Interviewer: This site mixes exposed aromatic rings, prolines and acidic side chains, largely on loops. How does an antibody cover the greasy parts without burying polar groups that have no partner? The target is a yeast cytoplasmic thioredoxin: MAVTQIFSLPDFNEAITQKGVVVLDFYSPICAPCEVVSPLYEKLSQKYPDAKFYKINGYEEPGSSMQASINVVWWPTFVILVDGQEQWRAKIPNPPQQFPTQELDDNLSKIFS

The starting antibody Fv is: VH: EVQLQQSGPELVKPGASVKISCKASGYIFTWYSIHWVKQSHGKSLEWVGYTRPLNEKSGYNQKFKSKATLTLDNSSRTAYMELRSLTSEDSAVYYCVRDDVQKPGNPFAYWGQGTTLTVSS VL: DIKMTQSPSSMYASLGERVTITCKASQGNTIGFSWFQQKPGKSPKTLIYRASILEDGVPSRFSGSGSGQDYSLTISSLEYEDMGIYYCLQSGENSATFGAGTKLELK

This is the structural model for those sequences.
């Protein structure tokens, strides 16, 4: 399952209010940790096909407004929602850890167990 | 602490080239970009471009694309700016600047001390 | 290319006075908007990023505001150490445009 990029506020609102498991990646195209996690995030979207994976470019509008609306203050930040309710989020540090998506994977595994 | 130590002042003749260095310490070099900024006549600031050590990508202000070459050496944690075909209009103070890529807005957080270039015949 | 108009080019102000410096950008991008201070003989220092967020260690008398094309930097009560040149910057993924600067001198 491919990661879907969100380019509009209506699509964002639809994504975060839908039923099921939703994962968000707030990133910047000039952020080195974001470049490292991007292919790993894609792999997780294939590992969890029953979740919907999105990415939002926070360094341009309207993505900047989207990240502000849920108080995202760091790149990259992952968020998990279930049935429109936030269950978990994490900032990915700079420099990233050896397995920078491990905590996201663990939380998704717990949800689908 | 983050530090950017630039090479010393340069006095060069028109037509020559010069290579200014910026040595970084106090952080992991590969995870942040280095930008270069020209200050003319103690006032006018112009962005020259950047280098990104992680993927060795460089980007340029179109105005400086034929004038400047931005490179880096990851092993010595040093960024370089080469200026070629120098004229008196290239006389300026040049700064290297590290950004803060994880913060929204990507602020220019840390500035080197500046390198004065004087081009005179 | 973004054109940046910074006003005034210079000004005199008294200790304790409220000082406001403005920038108008031809294309607005608030997330990449920042303010810098350069004291005589020193490198520029970032004061504010994302139009209104103070960098660590910047005194609270400094504040930034604005969105779209119009931005301002305010010093609520001028102190002696605030003399210098102030610059705005609007940056993006592959661009950065500085204002022309405002020289602030003690009256």
């Amino acid at each position: 399952m491919a990661v879907t990029q969100i380019f509009s506020l209506p699509d964002f609102n639809e994504a975060i209010t839908q039923k099921g498991v939703v994962v968000l990646d707030f990133y910047s195209p000039i952020c080195a940790p974001c470049e490292v996690v991007s292919p790993l995030y894609e792999k997780l979207s294939q590992k969890y096909p029953d979740a919907k994976f999105y990415k939002i470019n926070g360094y341009e509008e309207p993505g900047s407004s989207m990240q502000a609306s849920i108080n995202v203050v760091w790149w990259p930040t992952f968020v998990i929602l279930v049935d429109g309710q936030e269950q978990w989020r994490a900032k990915i540090p700079n420099p990233p850890q050896q397995f920078p998506t491990q905590e996201l994977d663990d939380n998704l595994s717990k949800i689908f167990s | 602490e983050v530090q950017l130590q630039q090479s010393g002042p340069e006095l060069v003749k028109p037509g020559a080239s010069v290579k200014i260095s910026c040595k970084a310490s106090g952080y992991i070099f590969t995870w942040y970009s280095i930008h270069w900024v020209k200050q003319s006549h103690g006032k006018s600031l112009e962005w020259v471009g950047y280098t990104r050590p992680l993927n060795e990508k460089s980007g340029y202000n179109q105005k400086f694309k034929s004038k400047a070459t931005l490179t880096l050496d990851n092993s010595s944690r040093t960024a370089y700016m080469e200026l070629r075909s120098l004229t008196s209009e290239d006389s300026a103070v040049y700064y290297c600047v590290r950004d803060d890529v994880q913060k929204p807005g990507n602020p220019f957080a840390y500035w080197g001390q500046g390198t004065t270039l004087t081009v005179s015949s | 290319d973004i054109k940046m108009t910074q006003s005034p080019s210079s000004m005199y102000a008294s200790l304790g006075e409220r000082v406001t410096i403005t920038c108008k950008a031809s294309q607005g991008n608030t997330i990449g908007f920042s303010w810098f201070q350069q004291k005589p003989g020193k490198s520029p220092k970032t004061l504010i990023y994302r139009a209104s967020i103070l960098e660590d260690g910047v005194p609270s008398r400094f504040s930034g505001s604005g969105s779209g094309q119009d931005y301002s930097l305010t010093i609520s009560s001028l102190e002696y150490e605030d003399m210098g040149i102030y610059y705005c910057l609007q940056s993006g993924e592959n661009s950065a445009t500085f204002g022309a600067g405002t020289k602030l001198e003690l009256k």

Designer: Structures and outcomes alike are computed, so every effect here is a prediction and none is a measurement. H: and L: mark the heavy and light chains, each numbered sequentially; unprefixed residues are the target's. Initially, H:W31 lies across A32, P33, V36 and N94 to P96, while CDR-H3 reaches W74 and W75.

Interviewer: Does the candidate with H:V101F/L:S91M/L:E93I attach better?

Designer: No, it is predicted to attach far less well. In the parent sequence, our running best, H:V101 touches C31, L:S91 grazes Y59 and L:E93 rests on P29 and I30. The candidate has no reliable modelled position, so crowding by phenylalanine is only a guess.

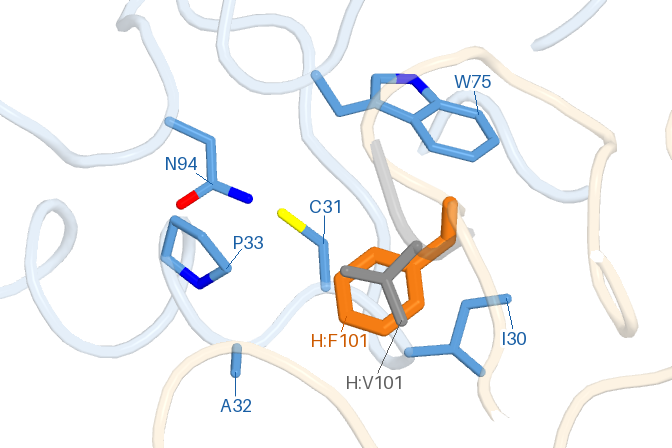
H:V101F near I30, C31 and W75, with the old side chain gray, the new one orange and target residues blue. Only one of the repeated predictions is pictured each time, with dashes for its possible hydrogen bonds; a bond that most other predictions lack is treated as absent in the text.

Interviewer: Is H:R52G/H:Q102L/L:G92N neutral?

Designer: No, it is predicted to be very detrimental. It removes the H:R52 salt bridge to E35 and the glutamine lying against W74 and W75, and enlarges a glycine beside Y59. Again the placement is too uncertain to show new contacts.

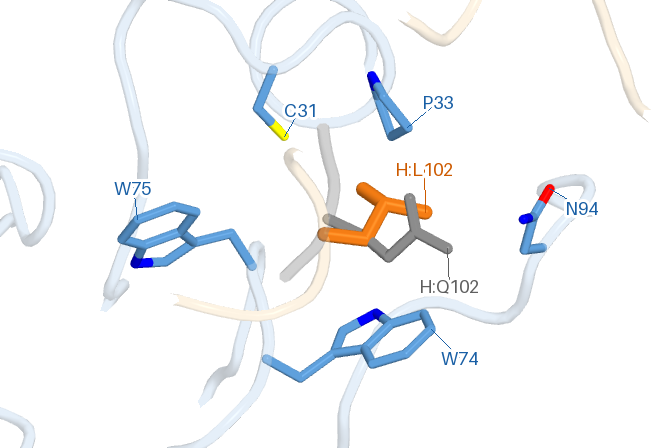
H:Q102L near P33, W74 and W75.

Interviewer: What does H:V101S/H:P104V/H:A109P do to the interaction?

Designer: It tightens the predicted interaction greatly, and this becomes the parent sequence. In CDR-H3, H:S101 keeps the C31 contact and hydrogen-bonds to the I30 backbone. H:V104 retains proline's contacts with V73, W74 and W75, adds Q67, and forms a backbone hydrogen bond with V73. Proline lacks the amide hydrogen to donate such a bond, which may matter. H:P109 makes no lasting contact, and the three swaps cannot be credited separately.

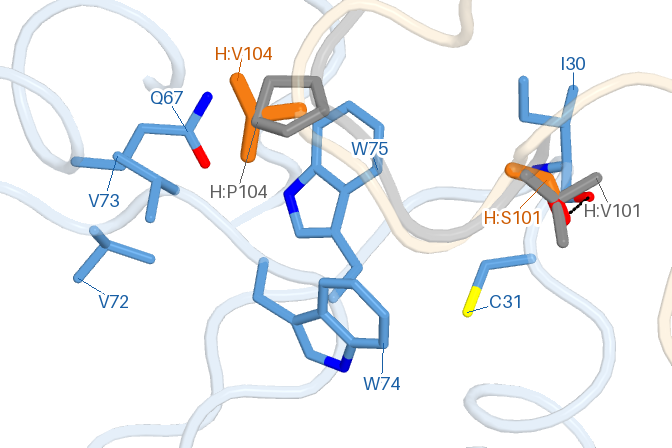
H:P104V and H:V101S with I30, C31, V73 and W75.

Interviewer: Does H:Y32F/H:N55V/H:V104N/L:G92L improve attachment?

Designer: No, modelled attachment is much poorer. H:N104 keeps the V73 backbone bond but leaves Q67 and both tryptophans, suggesting that a polar amide suits this greasy patch poorly. H:F32 moves from N94 to W74, while H:V55 and L:L92 only brush the target. H:W31 also loses P33 and V36.

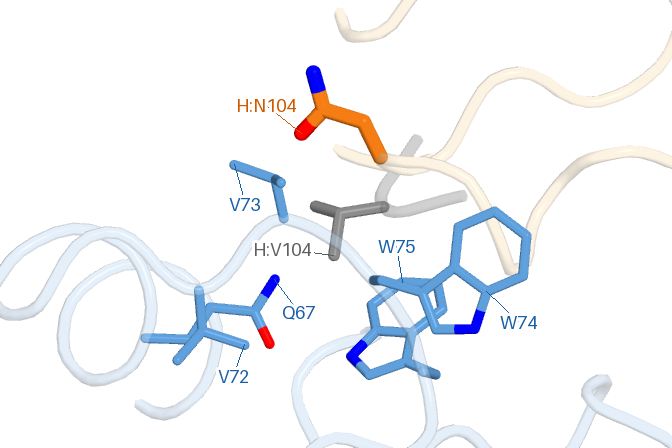
H:V104N beside Q67, V73, W74 and W75.

Interviewer: Would H:Q102L/H:V104L/L:R50F leave binding unchanged?

Designer: No, the predicted harm is large. H:L102 keeps its backbone bond with W75, but leucine cannot replace glutamine's side-chain hydrogen bonds to the W75 and I92 backbones. H:L104 loses W74, and L:F50 gives up arginine's faint contact with V73. Even beside tryptophans, a polar side chain may earn its place by pairing with backbone.

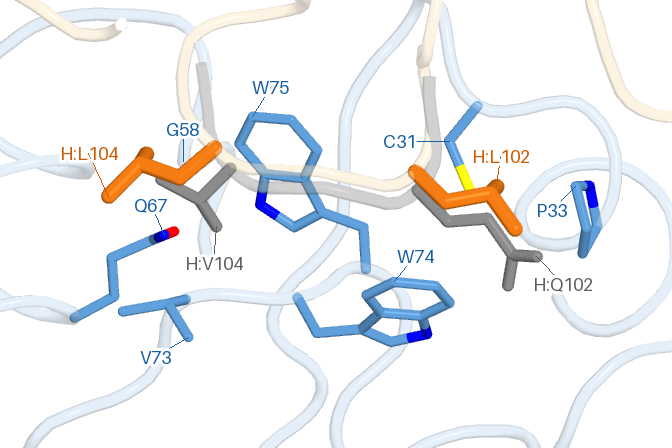
H:Q102L and H:V104L with P33, V73, W74 and W75.

Interviewer: How does L:N29F affect the interaction?

Designer: It tightens the modelled interaction and joins the parent sequence. The CDR-L1 asparagine makes no stable contact, whereas phenylalanine lies against Y59, E60 and E61. The ring probably extends the buried surface, since even glutamates offer nonpolar carbon along their stems.

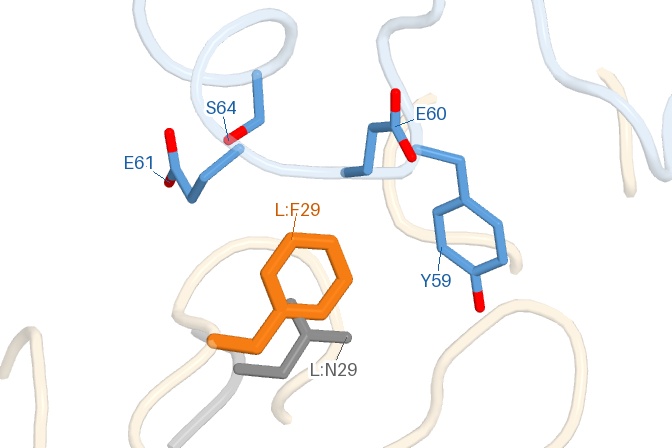
L:N29F beside Y59, E60 and E61.

Interviewer: Is attachment better after H:R52L/L:I31F/L:S91A?

Designer: No, it is expected to be far worse. H:L52 touches A32 in place of arginine's contacts with P29, I30 and E35. L:I31 fits against Y59, S64 and W75, but phenylalanine only skims S64 and Q67. L:A91 loses serine's hydrogen bond to Y59, and L:F29 also leaves that ring.

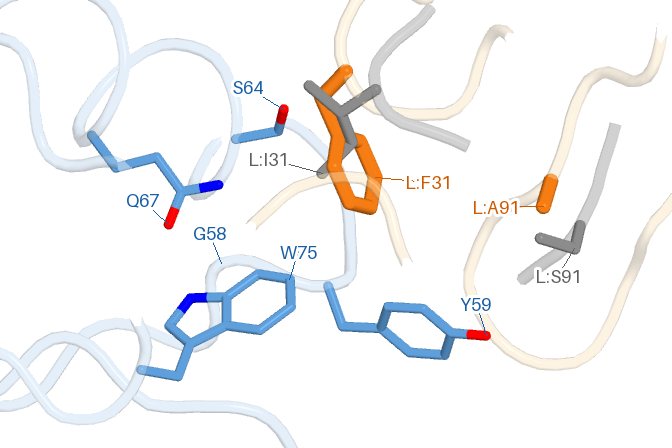
L:I31F and L:S91A near Y59, S64, Q67 and W75.

Interviewer: Is H:Y32H/H:L54K/H:K103L a neutral change?

Designer: No, it is predicted to be detrimental. H:H32 still hydrogen-bonds to N94 but no longer packs against it, and H:L103 touches W74 as lysine does. H:L54 covers A32, E35 and V36, whereas lysine keeps only A32. No salt bridge forms with its positive charge, and the one between H:R52 and E35 disappears.

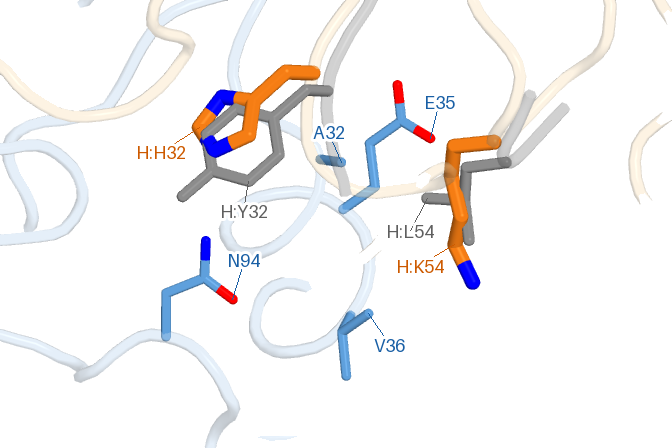
H:L54K and H:Y32H with A32, E35, V36 and N94.

Interviewer: What does H:L54Y do?

Designer: Nothing notable; the predicted interaction holds, and the parent sequence stays. Tyrosine covers the same A32, E35 and V36 as leucine, although H:W31 packing on N94 and the L:S91 bond to Y59 drop out. This helical surface seems to accept a ring without rewarding it.

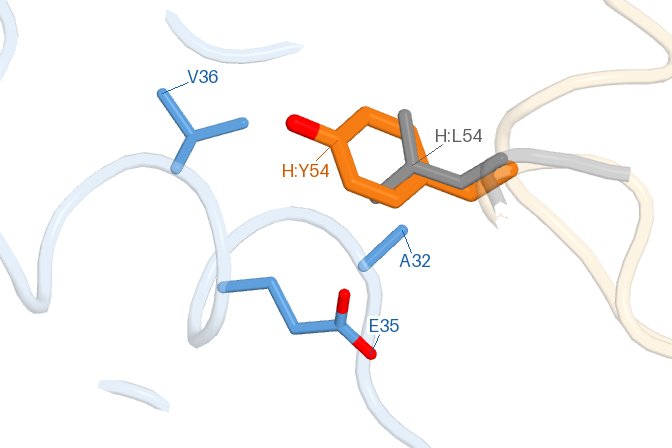
H:L54Y against A32, E35 and V36.

Interviewer: Does the binder attach better with H:R52I?

Designer: No, about as before in the prediction, so it is not adopted here. Isoleucine keeps I30 but gives up the E35 salt bridge and the P29 backbone bond. Among other shifts, H:Y50 gains I30 and H:W31 gains P95. The salt bridge looks dispensable, perhaps because pairing charges barely repays stripping their water.

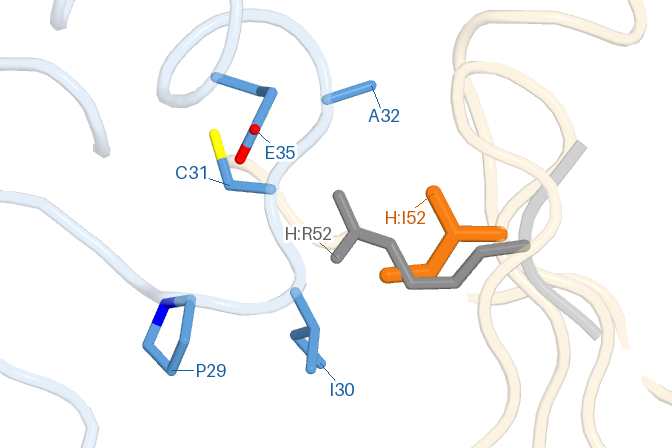
H:R52I near P29, I30 and E35.

Interviewer: Is H:N106T neutral?

Designer: No, it lowers predicted binding. This CDR-H3 asparagine spans I30 and Y59, while threonine reaches only I30. L:F29 also loses Y59 and E60, and a new backbone bond between L:I31 and Y59 apparently does not compensate.

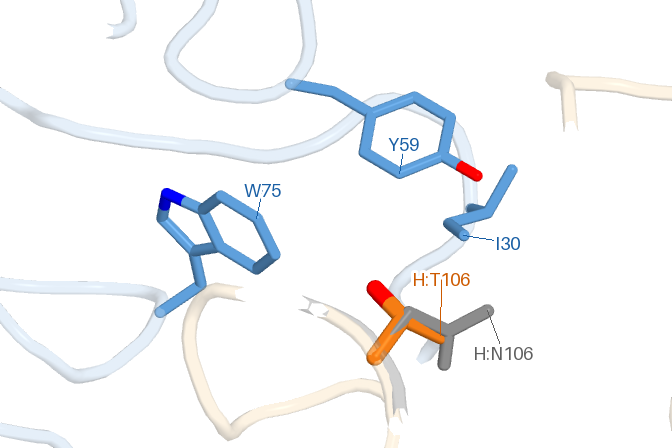
H:N106T with I30, Y59 and W75.

Interviewer: What happens to the interaction with H:R52Y?

Designer: It loosens greatly in the model. Tyrosine touches I30 and A32 and hydrogen-bonds to the A32 backbone, replacing arginine's links to P29 and E35. Isoleucine loses those links harmlessly, so their absence is an unlikely explanation. The ring may fit awkwardly, but the contacts do not explain so large a drop.

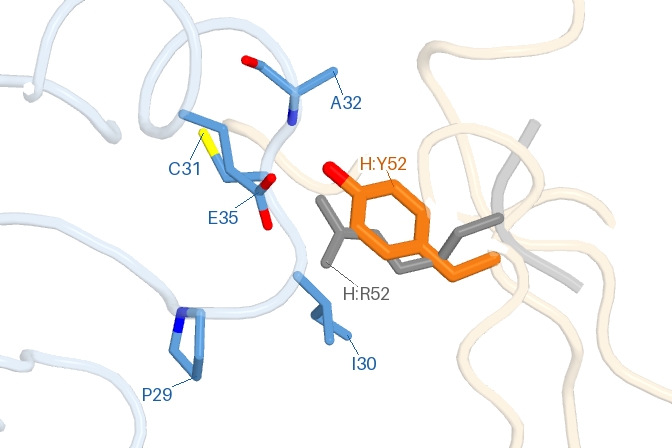
H:R52Y near P29, I30, A32 and E35.

Interviewer: Does H:R52I/H:K103L/H:N106W/L:I31Y attach better?

Designer: No, predicted attachment is far weaker. H:I52 keeps I30 and H:L103 keeps W74. H:W106 hydrogen-bonds to Y59 but leaves I30. L:Y31 abandons Y59, S64 and W75 for Q67, A68, V73 and the V72 backbone, and L:F29 loses Y59 and E60. Two large rings may rearrange this region, though neither is tested alone.

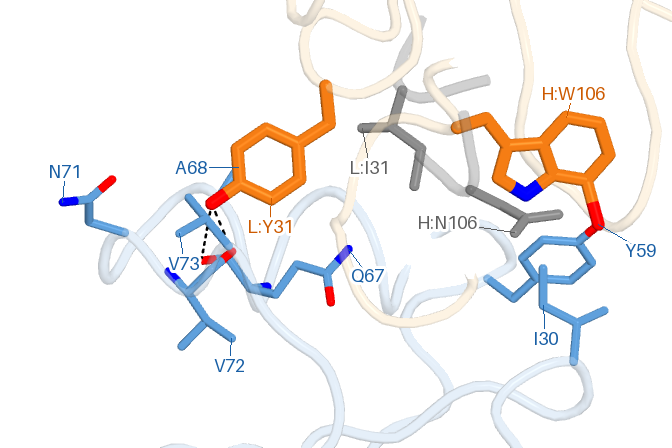
L:I31Y and H:N106W with I30, Y59, Q67 and V73.

Interviewer: Is H:Y32I/H:R52H/H:D99E/L:G92R neutral for binding?

Designer: No, it is computed to be strongly detrimental. H:I32 loses tyrosine's hydrogen bond and scarcely reaches N94. H:H52 merely grazes A32, leaving P29, I30 and E35, while H:L54 loses A32 and E35. H:E99 and L:R92 remain marginal contacts with I30 and Y59 respectively, so their longer side chains appear to add little.

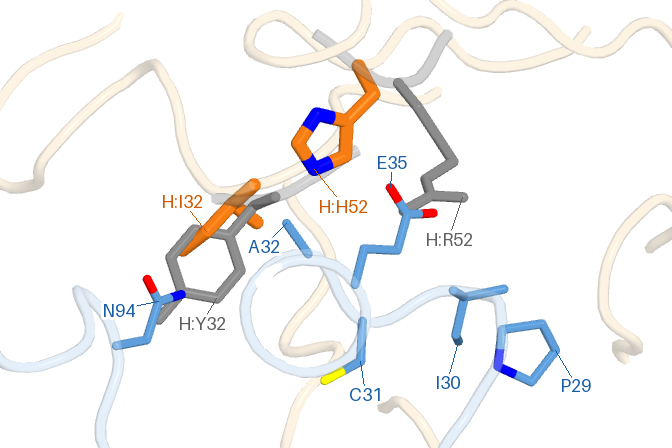
H:R52H and H:Y32I near I30, A32, E35 and N94.

Interviewer: What is the effect of H:V104F?

Designer: It sharply loosens the predicted interaction. Valine nestles among Q67, V73, W74 and W75; with phenylalanine, the model cannot place the binder with any certainty. The ring is plausibly too big, which would also fit the poor showing of the candidate containing leucine here.

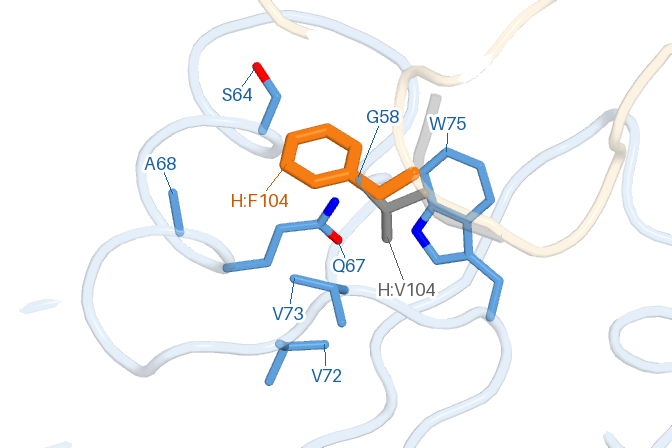
H:V104F among Q67, V73 and W75.

Interviewer: Does H:S33N/H:R52I/H:K57R/L:S91M attach better?

Designer: Yes, it is predicted to attach better, and it becomes the parent sequence. H:N33 and H:R57 replace residues without stable contacts, hydrogen-bonding to the backbones of I30 and P29 respectively. H:I52 rests on I30, so H:R57 effectively takes over the P29 bond from H:R52. L:M91 trades serine's bond to Y59 for a glancing touch. Since H:R52I alone is neutral, the gain presumably needs its companions, but which ones is unresolved.

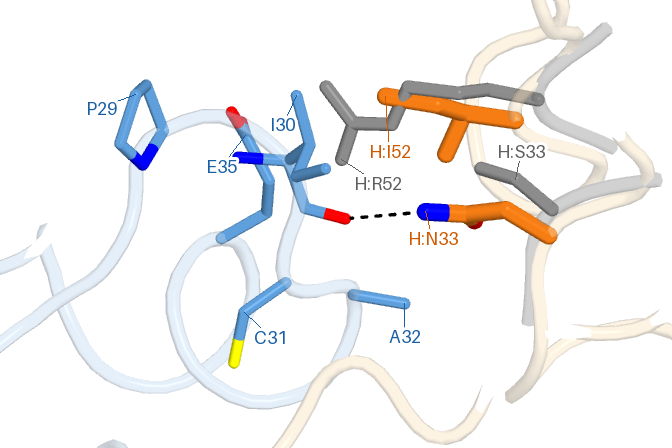
H:R52I and H:S33N with P29, I30 and E35.

Interviewer: Is H:S101E neutral?

Designer: No, it is predicted to be detrimental. Serine now sits lightly against I30, C31, A32 and W75. Glutamate presses on C31, while H:W31 loses A32 and P33 and H:I28 loses P95. A longer, charged side chain may nudge CDR-H1 away.

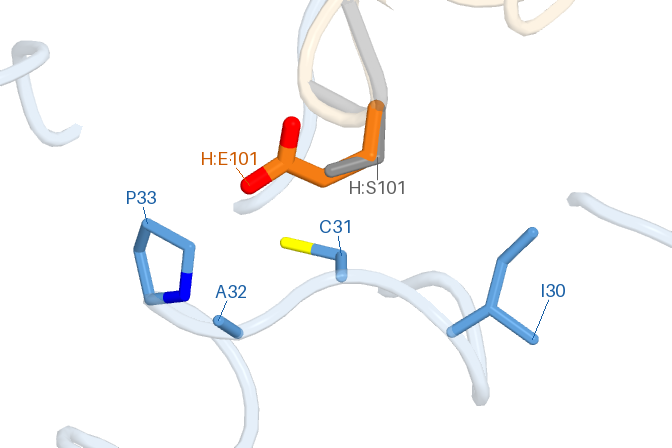
H:S101E near I30, C31, A32 and P33.

Interviewer: Which design is best overall?

Designer: The one carrying H:S33N/H:R52I/H:K57R/H:V101S/H:P104V/H:A109P/L:N29F/L:S91M. It is predicted to bind far better than the start, with a confidently modelled interface. Its sequence is: VH: EVQLQQSGPELVKPGASVKISCKASGYIFTWYNIHWVKQSHGKSLEWVGYTIPLNERSGYNQKFKSKATLTLDNSSRTAYMELRSLTSEDSAVYYCVRDDSQKVGNPFPYWGQGTTLTVSS VL: DIKMTQSPSSMYASLGERVTITCKASQGFTIGFSWFQQKPGKSPKTLIYRASILEDGVPSRFSGSGSGQDYSLTISSLEYEDMGIYYCLQMGENSATFGAGTKLELK

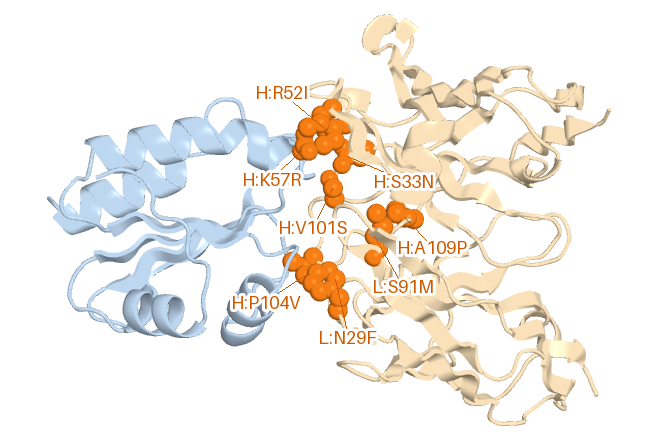
The whole final complex, with the target pale blue, the binder pale orange and side chains that differ from the start as orange spheres.

Interviewer: What does this target want from a binder?

Designer: The predictions favor snug nonpolar contact combined with hydrogen bonds to loop backbone. H:W31, never swapped, covers the proline-rich surface, with H:Y32 bonding to N94. In CDR-H3, they favor a small residue at H:101, glutamine at H:102 to pair with the W75 and I92 backbones, compact valine at H:104 and asparagine at H:106. Around Y59, they favor an aromatic ring at L:29 and isoleucine at L:31. Around P29 and I30, isoleucine serves at H:52 alongside the donors H:N33 and H:R57, with no need for an E35 salt bridge. H:54 takes leucine or tyrosine.

They disfavor tyrosine at H:52, glutamate at H:101, phenylalanine at H:104 and threonine at H:106. Leucine at H:102 and rings at L:31 also look risky, though that evidence comes only from combined swaps.